The surface this nanobody covers is a stretch of β-strands and their adjoining loops on a Tat pathway signal sequence domain protein from Actinomycetes. It offers a mixture of aromatic, aliphatic, polar and charged side chains. Every structure and binding outcome described here is a computational prediction, and none comes from an assay.

Target sequence: MQLTKRDLIKTAAIGSAFVGALAVAAPASANSFGPTDSHGVVKVSYNDGADEFCVTGNYHHGSVVYLVPETSGRGPSHKITVSDGETKCVSLATAYEDSRYYYQTGIPLIGGRYSAEYFYS

Starting nanobody: DVQLVESGGGLVNPGGSLRLSCAASGRTSRILGSGWFRQAPGKEREFVVAIDLFGDTSDAVSLEGRFTISRDNAKNTVYLQINSLRPEDTAVYYCASATDFLSGDDHGPDDFDYWGQGTLVTVSS

Here is the predicted structure of the unmutated complex.
Amino acid sequence: MQLTKRDLIKTAAIGSAFVGALAVAAPASANSFGPTDSHGVVKVSYNDGADEFCVTGNYHHGSVVYLVPETSGRGPSHKITVSDGETKCVSLATAYEDSRYYYQTGIPLIGGRYSAEYFYS
Amino acid sequence: DVQLVESGGGLVNPGGSLRLSCAASGRTSRILGSGWFRQAPGKEREFVVAIDLFGDTSDAVSLEGRFTISRDNAKNTVYLQINSLRPEDTAVYYCASATDFLSGDDHGPDDFDYWGQGTLVTVSS
């Protein structure tokens, strides 16, 4: 398995500026992340407060992201196709709280697949 | 741990049709995509058709759409429908499954993690 585990269970680093800055740095929630690069072809982000996963394309022929719960039935699955510079967002509002999710990035014209990334919703 | 068992192979006449089945057992919740390959005598194993978790399919362009994959999730079974059979379709047909999603239309054996034993299809002349 070539999965890069991201430990997003606690994002205390967002709030790590504890002297007064915690009131200013109120992230959407502890599980939020990004925008972050995925293999040079998309940027992905998750806003745990809004239960929203977003993908922005960064490849001139387009990109695809598969978003799947680790355990079947604990939330929705999404296949997200974006053009270069296009942003699409999908909802994980119906997912069980703190469910582990995978996303995996691919390129429609080349085939194959990149390593999956994990996060908690 | 996933086990795949193909069935439905046999001898058929040219122009006929055949449906192959691939029953999956074990940790089937880990399957994110399924496909069929074939290997004729003296040739390399070649991609036929695949289906991803979302039901999107891809097929080898050279097969002219004569091969259709479908899935019955309740039975953990995928099917290969082969129409307008030709003698050159004679091969061992293999079912395969992937534990990562399948992207694009161009798949090789390395995209798949589990394989069946194969079922022989012979098209008479």

Residues are numbered sequentially along each chain, not by an antibody scheme. At the start, the binder's CDR2 lies against target Y66 and S77 to K79, while its CDR3 meets target Y66, Q104 and R113. Each mutant is made from, and compared with, the baseline, meaning the best design so far.

Problem: What happens when F54T replaces an aromatic ring in the binder's CDR2 with a small, polar side chain?

Solution: Predicted affinity falls, and F54 stays. The phenylalanine rests against target Y66, S77, H78 and K79, whereas the threonine mutant cannot be placed on the target with confidence. Threonine is probably too small to cover the same patch.

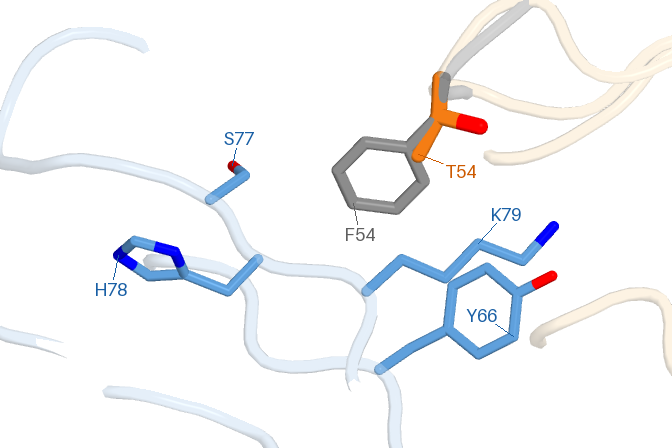
F54T is laid onto the earlier design's pose beside target Y66, S77, H78 and K79, with the old side chain gray, the new one orange and target residues blue. Throughout, dashed lines are the polar contacts of just the one model drawn; the text follows the consensus of the predictions, so the two can differ.

Problem: G33Y puts a tyrosine where the binder's CDR1 has no side chain at all. How does the mutant fare?

Solution: It is expected to be a stronger binder and becomes the baseline. Glycine has no lasting contact, but tyrosine both packs against target Y66 and hydrogen-bonds to it. The pose also shifts: binder L32 settles on Y66, and binder S29 forms hydrogen bonds with the target's E70 backbone and Y102. The gain may owe something to both the new side chain and this repositioning.

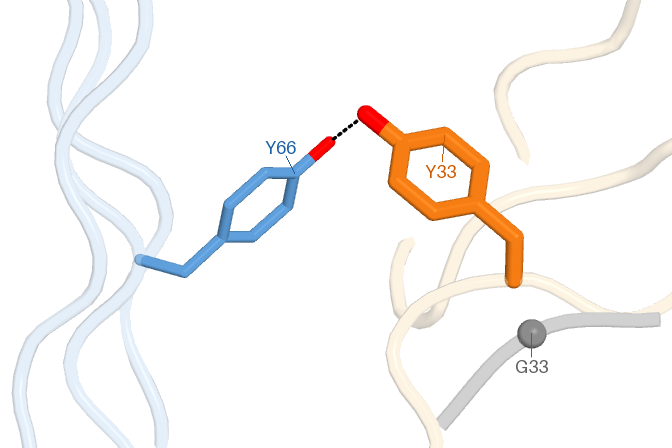
G33Y is shown with target Y66.

Problem: D100N, in the binder's CDR3, keeps the side chain's size and removes its charge. Which way does the prediction go?

Solution: Predicted binding is greatly improved, and N100 is carried forward. Aspartate lies against target R113 and forms a salt bridge with it. Asparagine keeps the packing and trades the bridge for hydrogen bonds to target Q104 and the backbone of Y114. An amide can donate hydrogen bonds as well as accept them, which may suit these neighbours better than a carboxylate does.

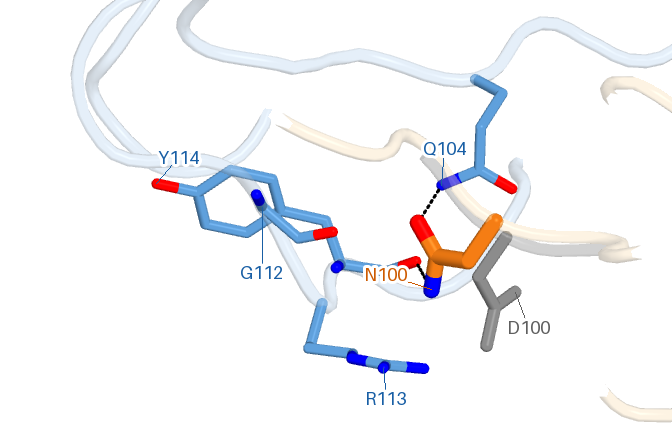
D100N is shown among target Q104, G112, R113 and Y114.

Problem: Suppose the same binder position becomes hydrophobic, through N100L. What follows?

Solution: Predicted affinity falls sharply, so the baseline keeps N100. Leucine touches target Q104 and R113, but its side chain cannot make asparagine's hydrogen bonds. New links elsewhere, including a salt bridge from binder D113 to target R113, do not compensate. With aspartate and leucine both well behind, the position seems to favor a neutral, polar group.

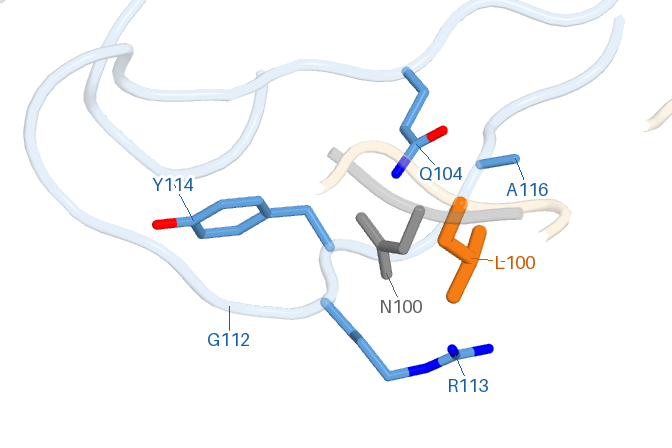
N100L is shown with target Q104, G112, R113, Y114 and A116.

Problem: D52E lengthens an acidic side chain in the binder's CDR2 by one carbon. Does it matter?

Solution: The substitution is predicted to be highly damaging and is dropped. Like aspartate, glutamate hydrogen-bonds to target Y66, lies against it and forms a salt bridge with target K79; it even adds packing on K79. Elsewhere, however, binder L32 loses target Y102 and Q104, and binder L53 loses target V68. Accommodating the extra length plausibly pulls these leucines away.

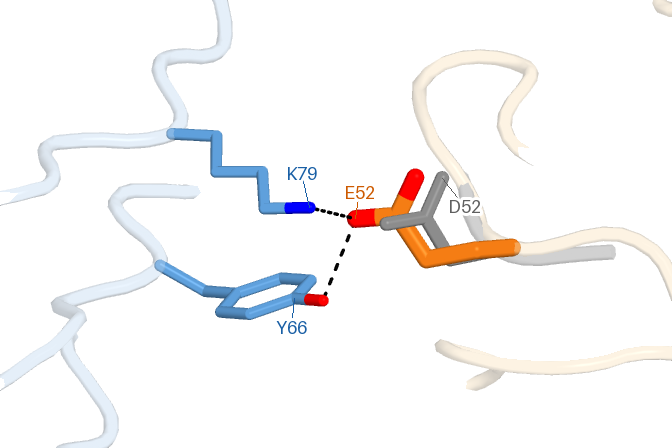
D52E is shown with target Y66 and K79.

Problem: What comes of S103M, which gives the binder's CDR3 a long, flexible, nonpolar side chain?

Solution: This mutant is expected to be a much weaker binder, and serine remains. S103 only grazes target P108, I110 and G111, while methionine presses against G106, I107, G111 and G112. Meanwhile binder F101 loses target I107 and P108, and binder N100 loses its bond to the target's Y114 backbone. Methionine appears to gain its contacts at its neighbours' expense.

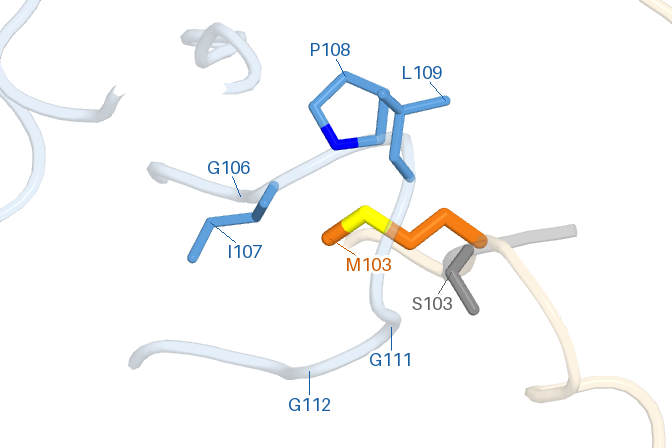
S103M is shown with the old binder laid onto the new pose, near target G106 to L109, G111 and G112.

Problem: Back in the binder's CDR2, D52G removes the side chain altogether. What is the effect?

Solution: Predicted binding is greatly reduced, and the baseline stands. Glycine keeps none of aspartate's steady contacts with target Y66 and K79. Nearby binder D56 also loses its own salt bridge to K79, which suggests that D52 helps to position the surrounding loop.

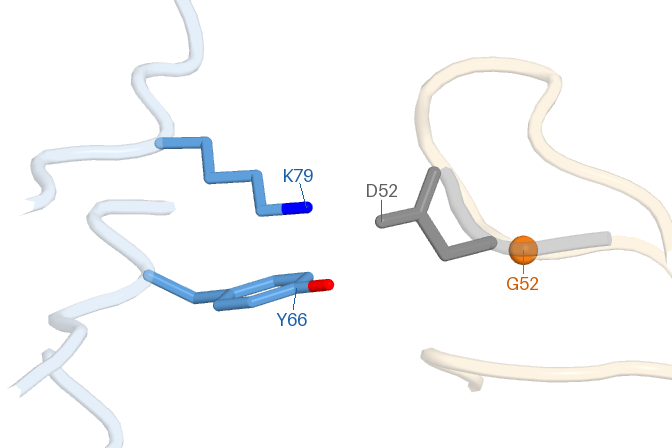
D52G is shown beside target Y66 and K79.

Problem: And what of D52V, with a branched, nonpolar side chain close to aspartate in size?

Solution: Predicted affinity falls steeply, and D52 is retained. The mutant has no reliable placement, so its contacts cannot explain the result, though valine's side chain can form neither the hydrogen bond to target Y66 nor the salt bridge to K79. Together, the substitutions here suggest that both aspartate's carboxylate and its short reach matter.

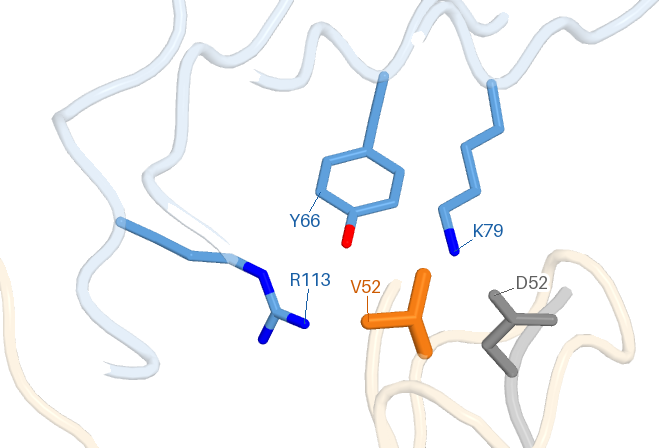
D52V is shown with target Y66, K79 and R113.

Problem: Y33F takes the hydroxyl off the binder's CDR1 tyrosine. How does it compare?

Solution: It is predicted to be very damaging, so Y33 stays. Phenylalanine still lies against target Y66 but no longer hydrogen-bonds to it. Other contacts go too, including binder R30 with target Y102 and binder N100 with the target's Y114 backbone. A ring alone seems insufficient here.

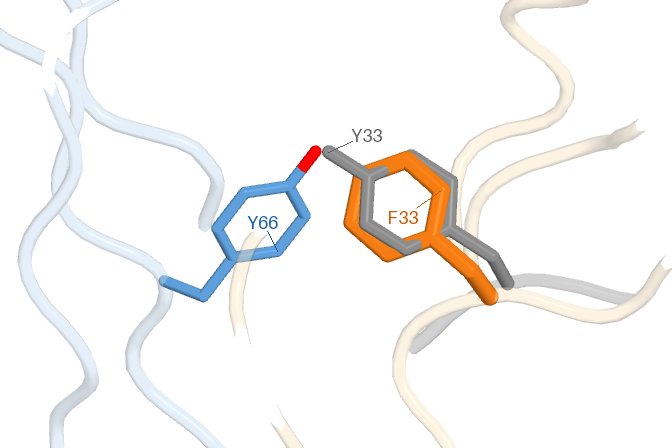
Y33F is shown next to target Y66.

Problem: F101V swaps a large hydrophobic residue in the binder's CDR3 for a compact one. What would you expect?

Solution: Predicted affinity rises, and this mutant is the new baseline. Valine keeps phenylalanine's contacts with target V64, Y66 and G106 while giving up I107, P108 and G111. Binder G104 gains a backbone-to-backbone hydrogen bond with target P108, and binder D113 gains a salt bridge with target R113. The smaller side chain may let CDR3 settle more comfortably against the target's loop.

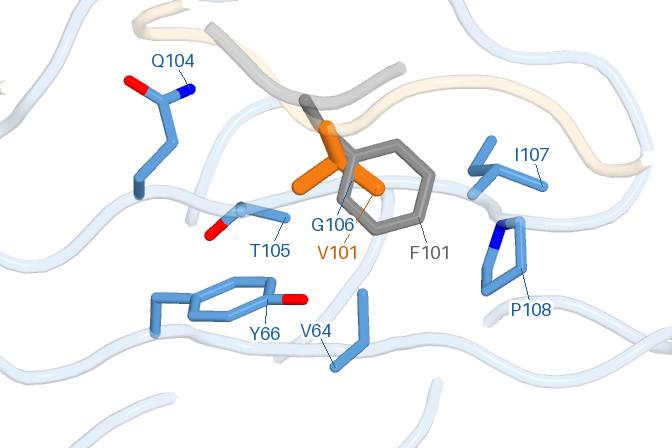
F101V is shown with target V64, Y66 and Q104 to P108.

Problem: What does G108R do by bringing a long, positively charged side chain into the binder's CDR3?

Solution: Predicted binding is essentially unchanged, and the baseline keeps glycine. Neither residue holds a steady contact with the target, which probably explains why so large a chemical change counts for so little.

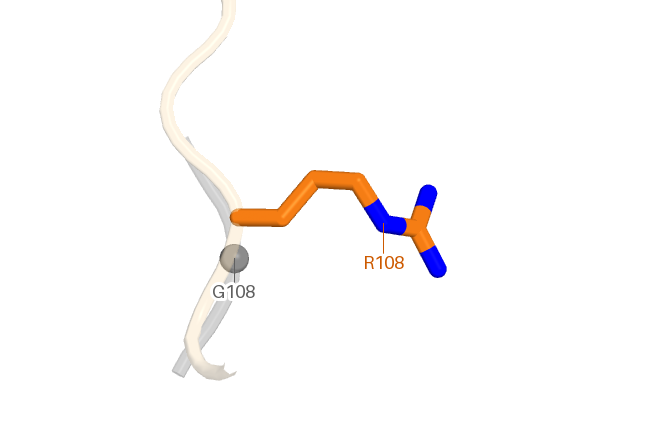
G108R is shown with no target residue close enough to be drawn.

Problem: S29Q extends a polar side chain in the binder's CDR1. Where does that leave the design?

Solution: The substitution is predicted to be tolerated, with no clear gain, and is not adopted. Serine touches target E70 and hydrogen-bonds to its backbone. Glutamine bonds to the backbone of target P69 instead and spreads over V68, E70, T71 and S72. Both use their own backbone to bond with target Y102, so the two arrangements may be roughly equivalent despite glutamine's wider reach.

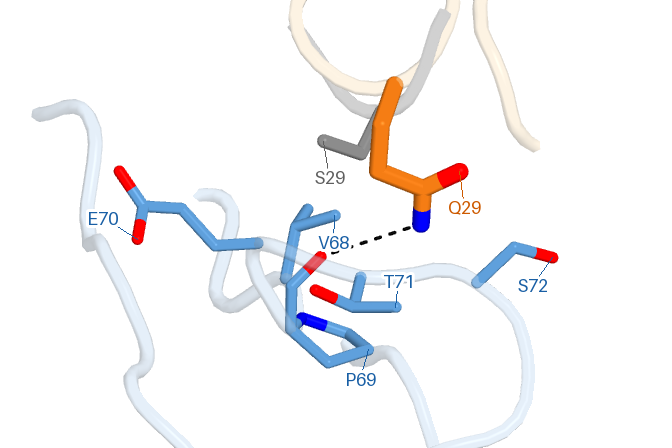
S29Q is shown alongside target V68, P69, E70, T71 and S72.

Problem: F54Q offers the binder's CDR2 a polar side chain longer than threonine. How does it do against phenylalanine?

Solution: The mutant is expected to be a far weaker binder and is set aside. No trustworthy pose emerges to compare with phenylalanine's fit on target Y66, S77, H78 and K79. Since both polar replacements do worse, a broad hydrophobic face is probably what this patch favors.

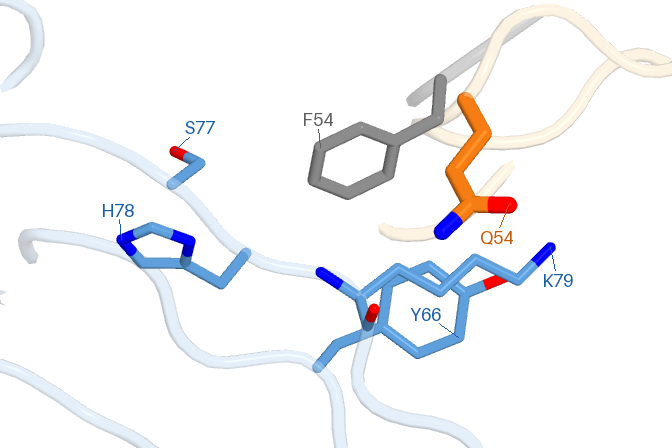
F54Q is laid onto the earlier design's pose beside target Y66, S77, H78 and K79.

Problem: L102W places a bulky indole in the binder's CDR3. What results?

Solution: Predicted binding is severely reduced, and leucine stays. L102 merely brushes target P108, and tryptophan does no more than brush target Y66. The losses appear in the binder's CDR1, where Y33 gives up both its packing and its hydrogen bond with Y66, and S29 stops packing against target E70. The indole may crowd the arrangement around Y66.

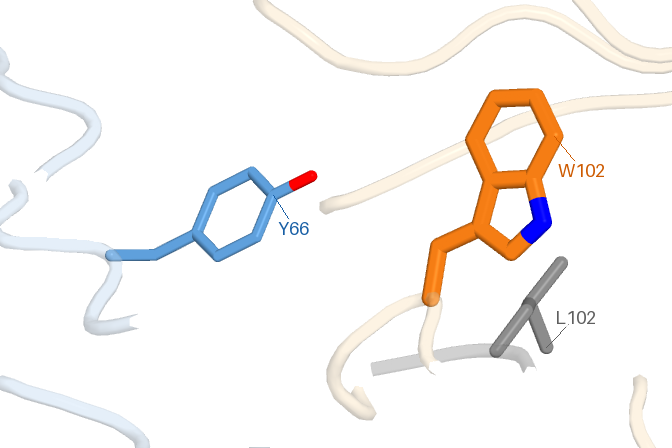
L102W is shown with target Y66.

Problem: What if tryptophan goes into the binder's CDR1, as Y33W?

Solution: Predicted affinity stays about level, and the baseline keeps tyrosine. Tryptophan retains a hydrogen bond to target Y66, though not tyrosine's packing. Phenylalanine, which keeps the packing without the bond, does far worse, so hydrogen bonding looks like the more important job at this position.

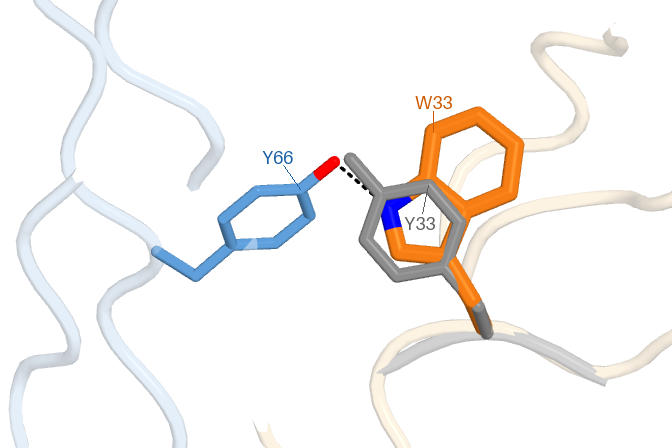
Y33W is shown beside target Y66.

The best design overall carries G33Y, D100N and F101V. It is expected to be a much stronger binder than the starting nanobody, and its interface is modelled with confidence.

Final sequence: DVQLVESGGGLVNPGGSLRLSCAASGRTSRILYSGWFRQAPGKEREFVVAIDLFGDTSDAVSLEGRFTISRDNAKNTVYLQINSLRPEDTAVYYCASATNVLSGDDHGPDDFDYWGQGTLVTVSS

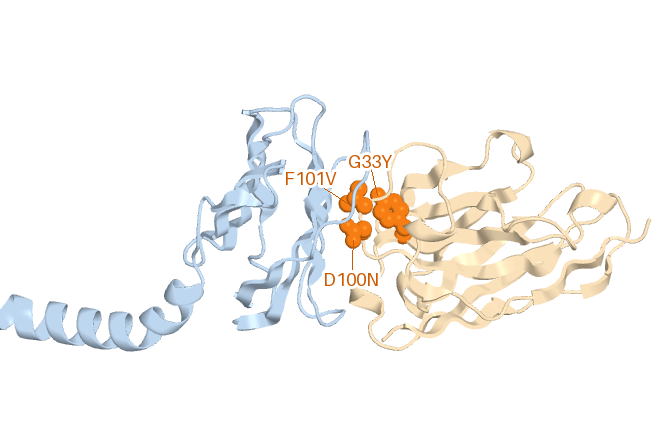
The whole final complex is shown with the target pale blue, the binder pale orange and the side chains that differ from the start as orange spheres.

What, then, does this target want from a binder? The predictions favor surrounding target Y66 with binder L32, a hydrogen-bonding aromatic at 33 (tyrosine or tryptophan), aspartate at 52, phenylalanine at 54 and a compact hydrophobic residue, valine, at 101. They pair binder D52 and D56 with target K79, and binder D113 with target R113. At binder position 100 they prefer a neutral amide that can bond to target Q104 and the Y114 backbone.

There is some freedom at binder positions 29 and 108, where glutamine and arginine respectively are predicted to be tolerated. The predictions argue against polar replacements for F54, against lengthening, removing or making nonpolar the side chain of D52, and against losing the hydrogen bonds at 33 or 100. They also disfavor added bulk at 102 and 103, where the larger side chains tried come with the loss of contacts elsewhere in the binder.